Biochemist: The binder covers a patch of strands and neighbouring loops on a bacterial Cupin 2 conserved barrel domain protein.

The target sequence is: MTRTTETGAFVRSAETAWQQMAPGVQRQILGYGPDLMMVRVEFEAGAIGAVHHHPHRQVTYVAAGAFEVTVGDESETLGAGDCFFARADVPHGVRALEAGTLVDVFTPARADFLA

The starting minibinder, 67 residues long, is: GKLTEKEKKDIVEYYRIYKKQGLSDKEIKKYYEQAAAMGYDMPAENAEYFLKNFEAFLKYIKELLAR

A model of the two together, with the target as the first chain:
């Protein structure tokens, strides 16, 4: 059976697998197609999302909590309702100042997450 | 093995970022290990070389950033 390249119209979080990414960091891949992917990431207080870069453009919405966010040379503290934008290949990383939730959206989809 | 010039720049920049976040060197090494396991930023052979020689690279990073 071939692996799907996109989800259906509705993705239910309760039926979607969690993946442990790092100490205190879990990821859940939500809706996607070839050009777009949404991922939910839960952080314990103090947990770090490792700094990295990728060619995918990314916007990240802070759904809950507060994060110290670094994008390139700039750092900001973001809270619920705030967003950051990581352009292609710009290094970025986060530190959860309290337990929190990030919603990452990528274009194109992170095909490497589906392997 | 060895690291490319881009990879050397990446590890220096990442160290600076982690230090601004208040991480200890021990904690920083764990995040480099996490990045390597995830396949971030460099081929596995280069990541293995970097981690095998971490103390030497850490010394290099710190000396460069002290400028």
């Amino acid at each position: 059976m071939t692996r799907t390249t996109e989800t259906g119209a509705f993705v239910r979080s309760a039926e979607t697998a969690w993946q442990q990414m790092a100490p205190g960091v879990q990821r859940q891949i939500l809706g996607y197609g070839p050009d777009l992917m949404m991922v939910r990431v839960e952080f314990e207080a103090g947990a770090i999302g490792a700094v990295h870069h990728h060619p995918h453009r990314q916007v990240t919405y802070v759904a809950a909590g507060a994060f110290e966010v670094t994008v390139g040379d700039e750092s900001e503290t973001l809270g619920a309702g705030d967003c950051f934008f990581a352009r292609a290949d710009v290094p970025h990383g986060v530190r959860a100042l309290e337990a929190g939730t990030l919603v990452d959206v990528f274009t194109p989809a992170r095909a490497d997450f589906l392997a | 093995g060895k690291l490319t010039e881009k990879e050397k720049k990446d590890i220096v920049e990442y160290y600076r970022i982690y230090k601004k976040q208040g991480l200890s060197d021990k904690e920083i090494k764990k995040y480099y290990e996490q990045a390597a396991a995830m396949g971030y930023d460099m081929p596995a052979e280069n990541a293995e070389y970097f981690l095998k020689n971490f103390e030497a690279f850490l010394k290099y990073i710190k000396e460069l950033l002290a400028r």

How do they meet?

Structural biologist: The binder's first helix lies against target V51, H52, H53, D73 and P91. Its second helix and the following loop reach target M21, A22, I48, A50 and H52. All structures and binding effects here are computed, and only experiments could confirm them.

Biochemist: What does E13→D + R16→Q do in the first helix?

Structural biologist: Binder E13 rests against target P91, and binder R16 forms a salt bridge with target D73. Predicted affinity is essentially unchanged, so the starting design remains the baseline. Neither shorter side chain keeps a steady contact, which suggests that these two interactions contribute little.

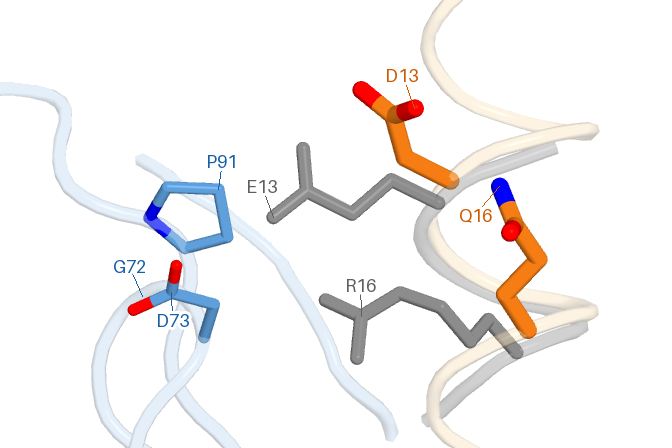
Binder E13→D + R16→Q near target G72, D73 and P91, with old side chains gray, new ones orange and target residues blue. Only one of the repeated predictions is pictured each time, with dashes for its possible hydrogen bonds; the discussion ignores those that don't recur across predictions.

Biochemist: What about D10→E + Y18→F, in the same helix?

Structural biologist: Binder D10 hydrogen-bonds to target H53, and binder Y18 to the backbone of target V51, each also packing against its partner. Predicted binding is weaker. The binder cannot be placed reliably, but phenylalanine lacks the hydroxyl for that backbone bond, and the longer glutamate may fit the histidine poorly. Either could be responsible.

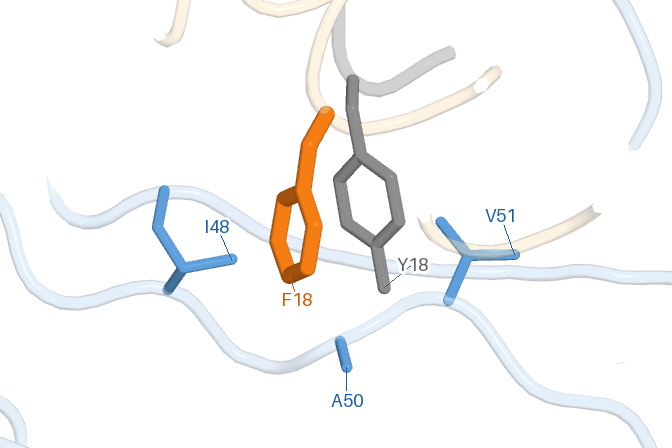
Binder Y18→F beside target I48, A50 and V51.

Biochemist: And D10→Q + I17→L + Y40→M?

Structural biologist: Besides the bond from binder D10 to target H53, this involves binder I17, against target V51, and the binder's loop residue Y40, against target H52. The design is inferior by the score. Its position is uncertain, so altered packing along these adjacent target residues is only a possible explanation.

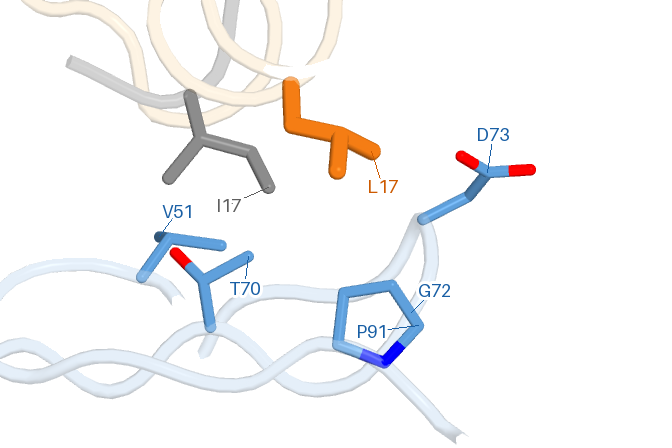
Binder I17→L among target V51, T70, D73 and P91.

Biochemist: How does D10→N + Y18→F compare with the baseline?

Structural biologist: The original residues again supply the hydrogen bonds to target H53 and V51. Predicted affinity decreases, and no dependable arrangement emerges. Asparagine keeps aspartate's size without its charge. The missing tyrosine hydroxyl could explain both designs containing Y18→F, but that mutation never appears alone.

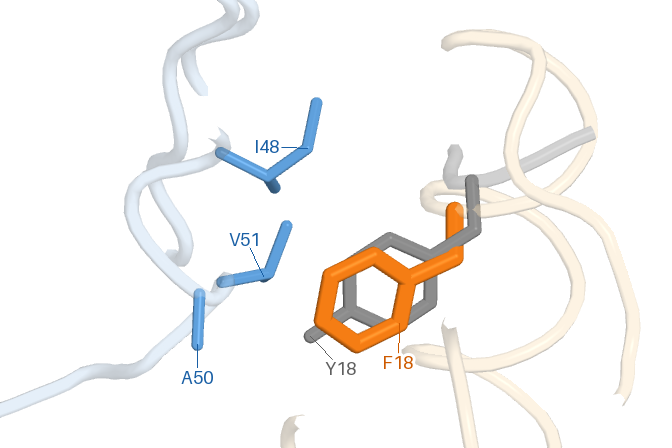
Binder Y18→F with target I48, A50 and V51.

Biochemist: What happens with E13→S + I17→H + D41→S?

Structural biologist: Binder E13 and I17 touch target P91 and V51, respectively. Binder D41, in the loop, lies against target H52 and hydrogen-bonds to the backbone of target H53. The combination is expected to reduce affinity. The new contacts are unclear, though polar histidine may suit the valine less well, and serine may not reach the backbone.

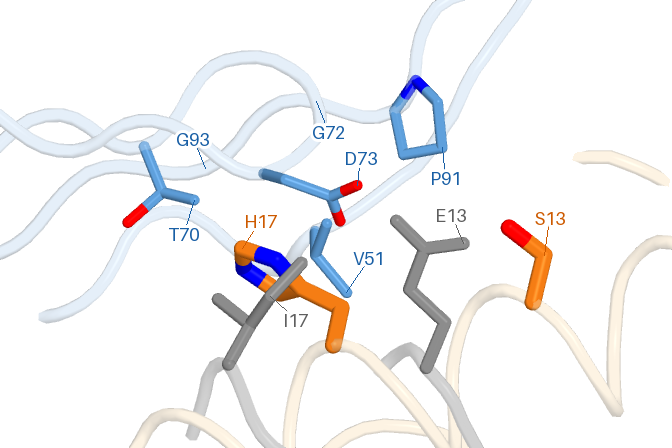
Binder E13→S + I17→H near target V51, T70, D73 and P91.

Biochemist: And Y18→H + D41→S?

Structural biologist: Both original side chains bond to the target's backbone, at V51 and H53. Binding is predicted to be weaker, with no trustworthy placement. Backbone groups have little freedom to move toward a shorter partner, so both bonds may be lost.

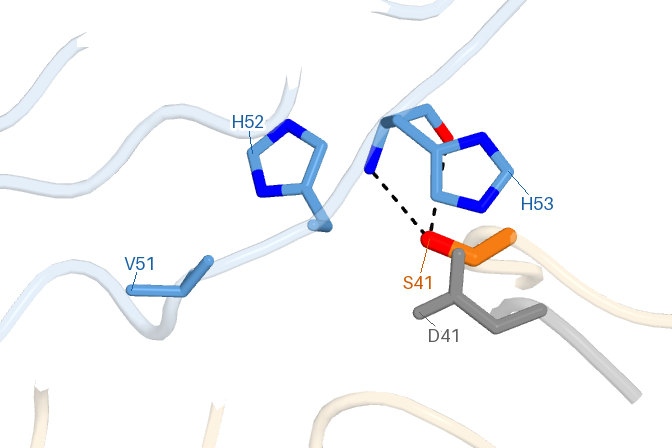
Binder D41→S beside target V51, H52 and H53.

Biochemist: What does K6→E + E13→D + A56→K do?

Structural biologist: Binder K6 hydrogen-bonds to target H53, and binder E13 meets target P91, while A56, in the binder's third helix, has no consistent partner on the target. Predicted affinity increases, and this becomes the baseline. Binder E6 only grazes target H53, and binder D13 and K56 make no lasting contact, so the contacts do not explain the gain.

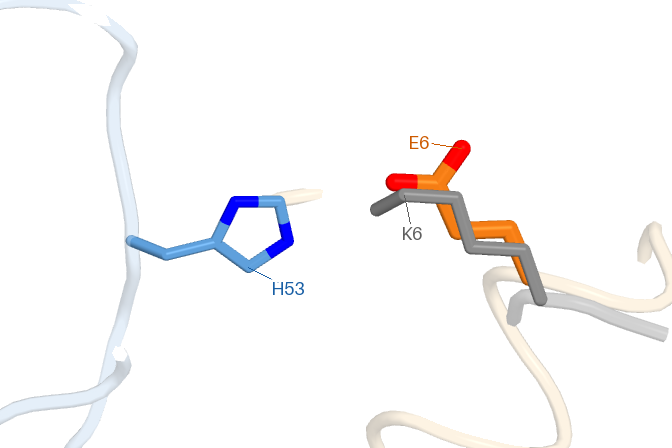
Binder K6→E near target H53.

Biochemist: From that baseline, what about Q34→N in the second helix?

Structural biologist: Binder Q34 touches target A22 and hydrogen-bonds to the backbone of target I48 and A50. Predicted binding is much stronger, and the mutation is carried forward. Asparagine keeps those bonds and now packs against the same two residues. Elsewhere, binder Y31 gains contact with target A50, binder A37 with target A22, and binder K20 bonds to the backbone of target D73, although binder I17 leaves target T70. An amide shorter by one carbon plausibly lets the helix settle closer.

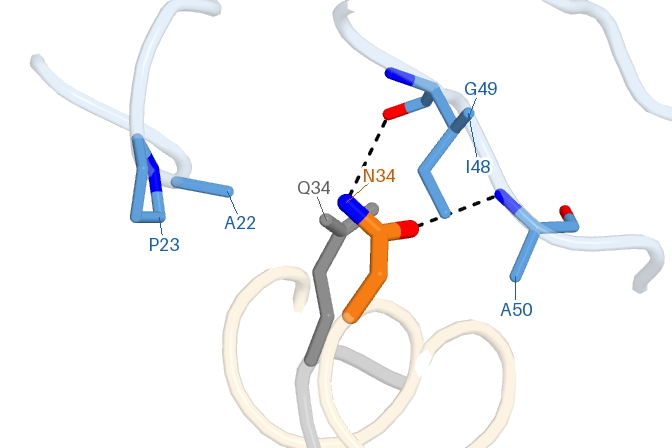
Binder Q34→N among target A22, I48, G49 and A50.

Biochemist: How about D13→E + Q21→K in the first helix?

Structural biologist: Binder D13 has no steady contact, and binder Q21 hydrogen-bonds to target T70 and S75. The pair is expected to enhance affinity, and both join the baseline. Binder K21 keeps the bond to target T70 and adds a salt bridge with target E68, while the restored binder E13 just brushes target P91. The new charge pair is the likelier cause, though no design isolates it.

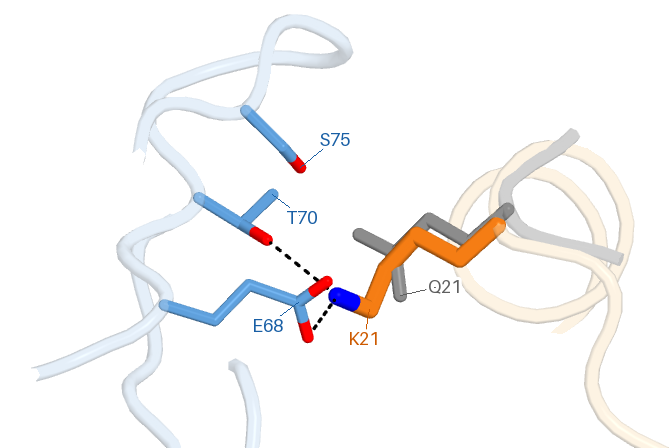
Binder Q21→K with target E68, T70 and S75.

Biochemist: What happens with A35→L + A37→E + G39→N?

Structural biologist: In the binder's second helix, A35 lightly touches target A50, and A37 sits against target A22. Binder G39, in the following loop, has no regular target contact. Predicted affinity decreases sharply, and the complex is no longer modelled with confidence. All three residues grow, so crowding is plausible, but this design cannot say where.

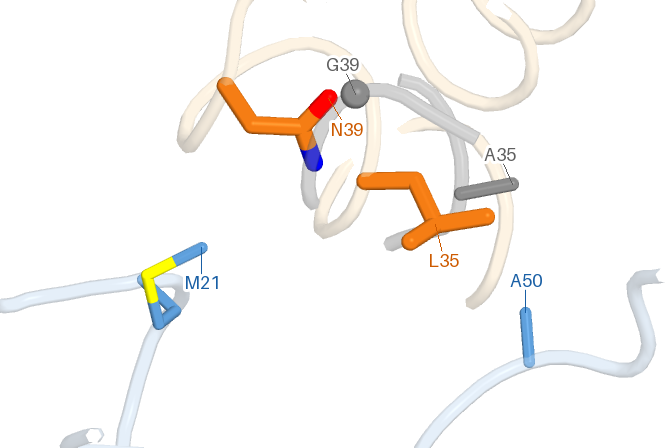
Binder A35→L + G39→N overlaid on the baseline complex, near target M21 and A50.

Biochemist: And just A35→L + A37→E?

Structural biologist: These are the alanines facing target A50 and A22. The design is far inferior to the baseline by the score. Neither replacement holds a contact, and binder Y31 and Y40 both lose target A50. The larger side chains may displace the helix even with the glycine intact.

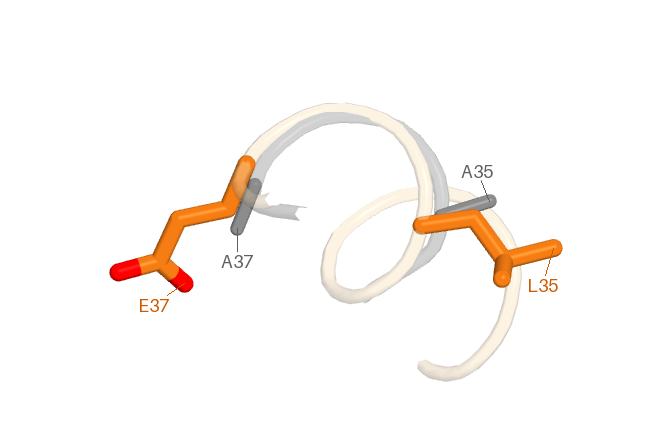
Binder A35→L + A37→E, with the baseline binder superimposed.

Biochemist: What does A37→E do alone?

Structural biologist: The methyl group of binder A37 rests on target A22. Predicted binding is much weaker, so this mutation suffices for a large loss. There is no reliable picture of the new interface, but a long, charged side chain probably fits badly at such a close nonpolar contact.

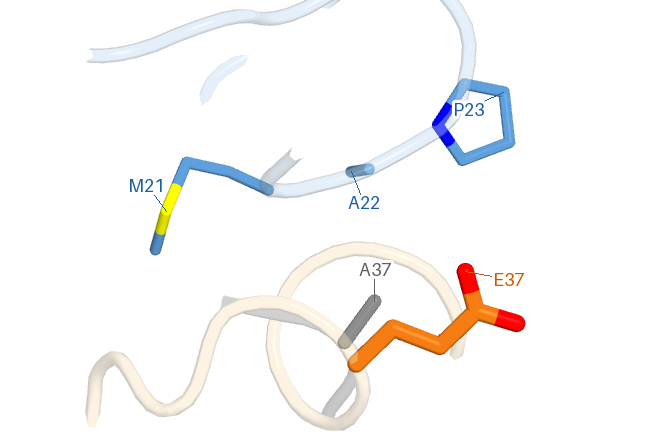
Binder A37→E overlaid on the baseline complex, beside target M21, A22 and P23.

Biochemist: And R16→K + A37→E?

Structural biologist: Binder R16 pairs with target D73, while binder A37 meets target A22. This is expected to reduce affinity greatly. Neither new residue engages the target steadily, although lysine keeps the positive charge, and binder I17 loses target P91. The glutamate could account for the result, so the lysine's own effect is unknown.

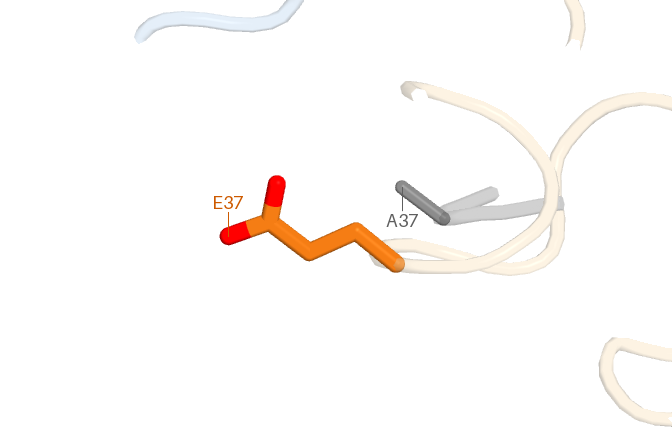
Binder A37→E, with the baseline binder superimposed.

Biochemist: What about G39→N alone?

Structural biologist: Binder G39 lies just past the second helix, without a persistent target contact. Predicted affinity decreases steeply, and the binder's placement becomes uncertain. Contacts offer no explanation. Glycine allows backbone angles that strain other residues, so it may shape the turn that presents binder M38, Y40 and D41.

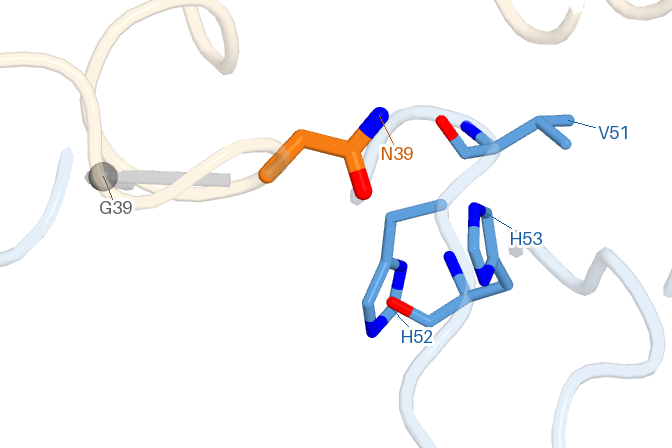
Binder G39→N overlaid on the baseline complex, near target V51, H52 and H53.

Biochemist: How does N34→I fare?

Structural biologist: Binder N34 packs against target I48 and A50 and hydrogen-bonds to their backbone. Predicted binding is far weaker. Isoleucine keeps the packing but cannot make those bonds. Binder M38 gains target G49, but binder K20 loses its salt bridge with target D73, and binder Y31 and D41 lose target A50 and H52, respectively. The amide seems to position the binder in a way that nonpolar contact cannot.

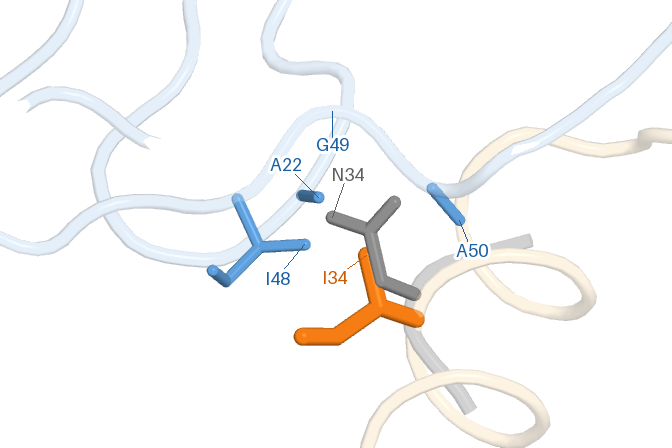
Binder N34→I among target A22, I48, G49 and A50.

Biochemist: And A35→I + A37→L?

Structural biologist: The two alanines lie by target A50 and A22. By the score this design is greatly inferior, and its binding arrangement is unresolved. Both replacements are uncharged, which suggests that bulk itself is a problem here, though either one could be responsible.

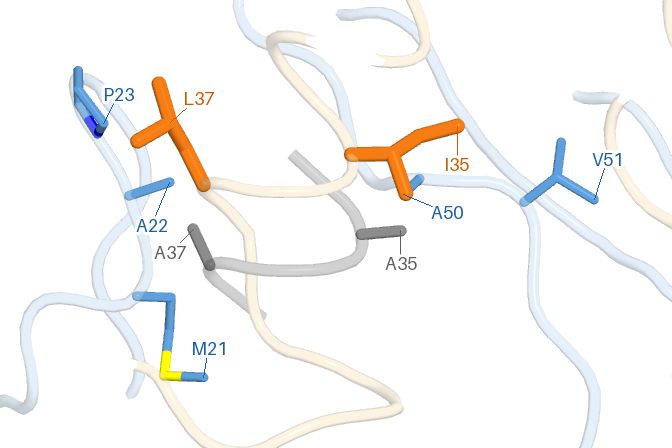
Binder A35→I + A37→L overlaid on the baseline complex, near target M21, A22, A50 and V51.

Biochemist: Which design is best overall?

Structural biologist: The one carrying K6→E + Q21→K + Q34→N + A56→K, with position 13 back at its original glutamate. Its interface is modelled confidently, and its predicted binding is much stronger than the starting design's.

Its sequence is: GKLTEEEKKDIVEYYRIYKKKGLSDKEIKKYYENAAAMGYDMPAENAEYFLKNFEKFLKYIKELLAR

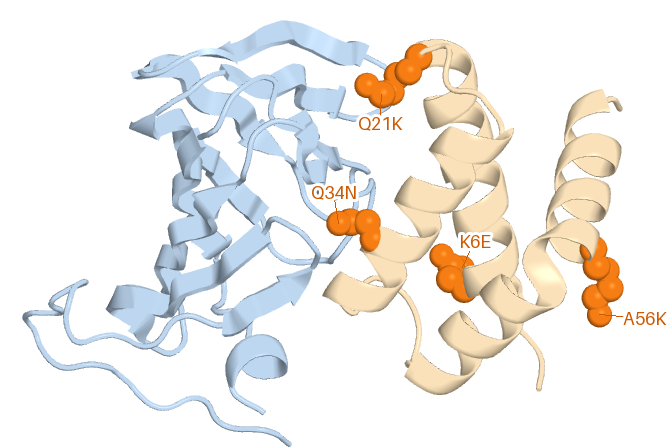
The whole final complex, with the target pale blue, the binder pale orange and side chains that differ from the start as orange spheres.

Biochemist: So what does this target want from a binder?

Structural biologist: The predictions favor hydrogen bonds to the target's exposed backbone, surrounded by close packing. The clearest case is a short amide at binder position 34, facing target I48 and A50, where asparagine outperforms glutamine and isoleucine. Binder Y31 packs against the same pair, and binder M38 covers target M21, A22 and V25.

Along target V51 to H53, they favor keeping the binder's aromatic Y14, Y18 and Y40, nonpolar I17, and acidic D10 and D41, although that evidence comes from contacts and combined mutations. Lysine at binder position 21 appears to suit target E68, and binder K20 pairs with target D73, while binder positions 13 and 16 seem more tolerant.

They also favor keeping binder A35, A37 and G39 small. The changes to avoid are glutamate at 37, asparagine at 39, bulky residues at 35 and 37 together, and loss of the hydrogen-bonding group at 34 or, less certainly, at 18.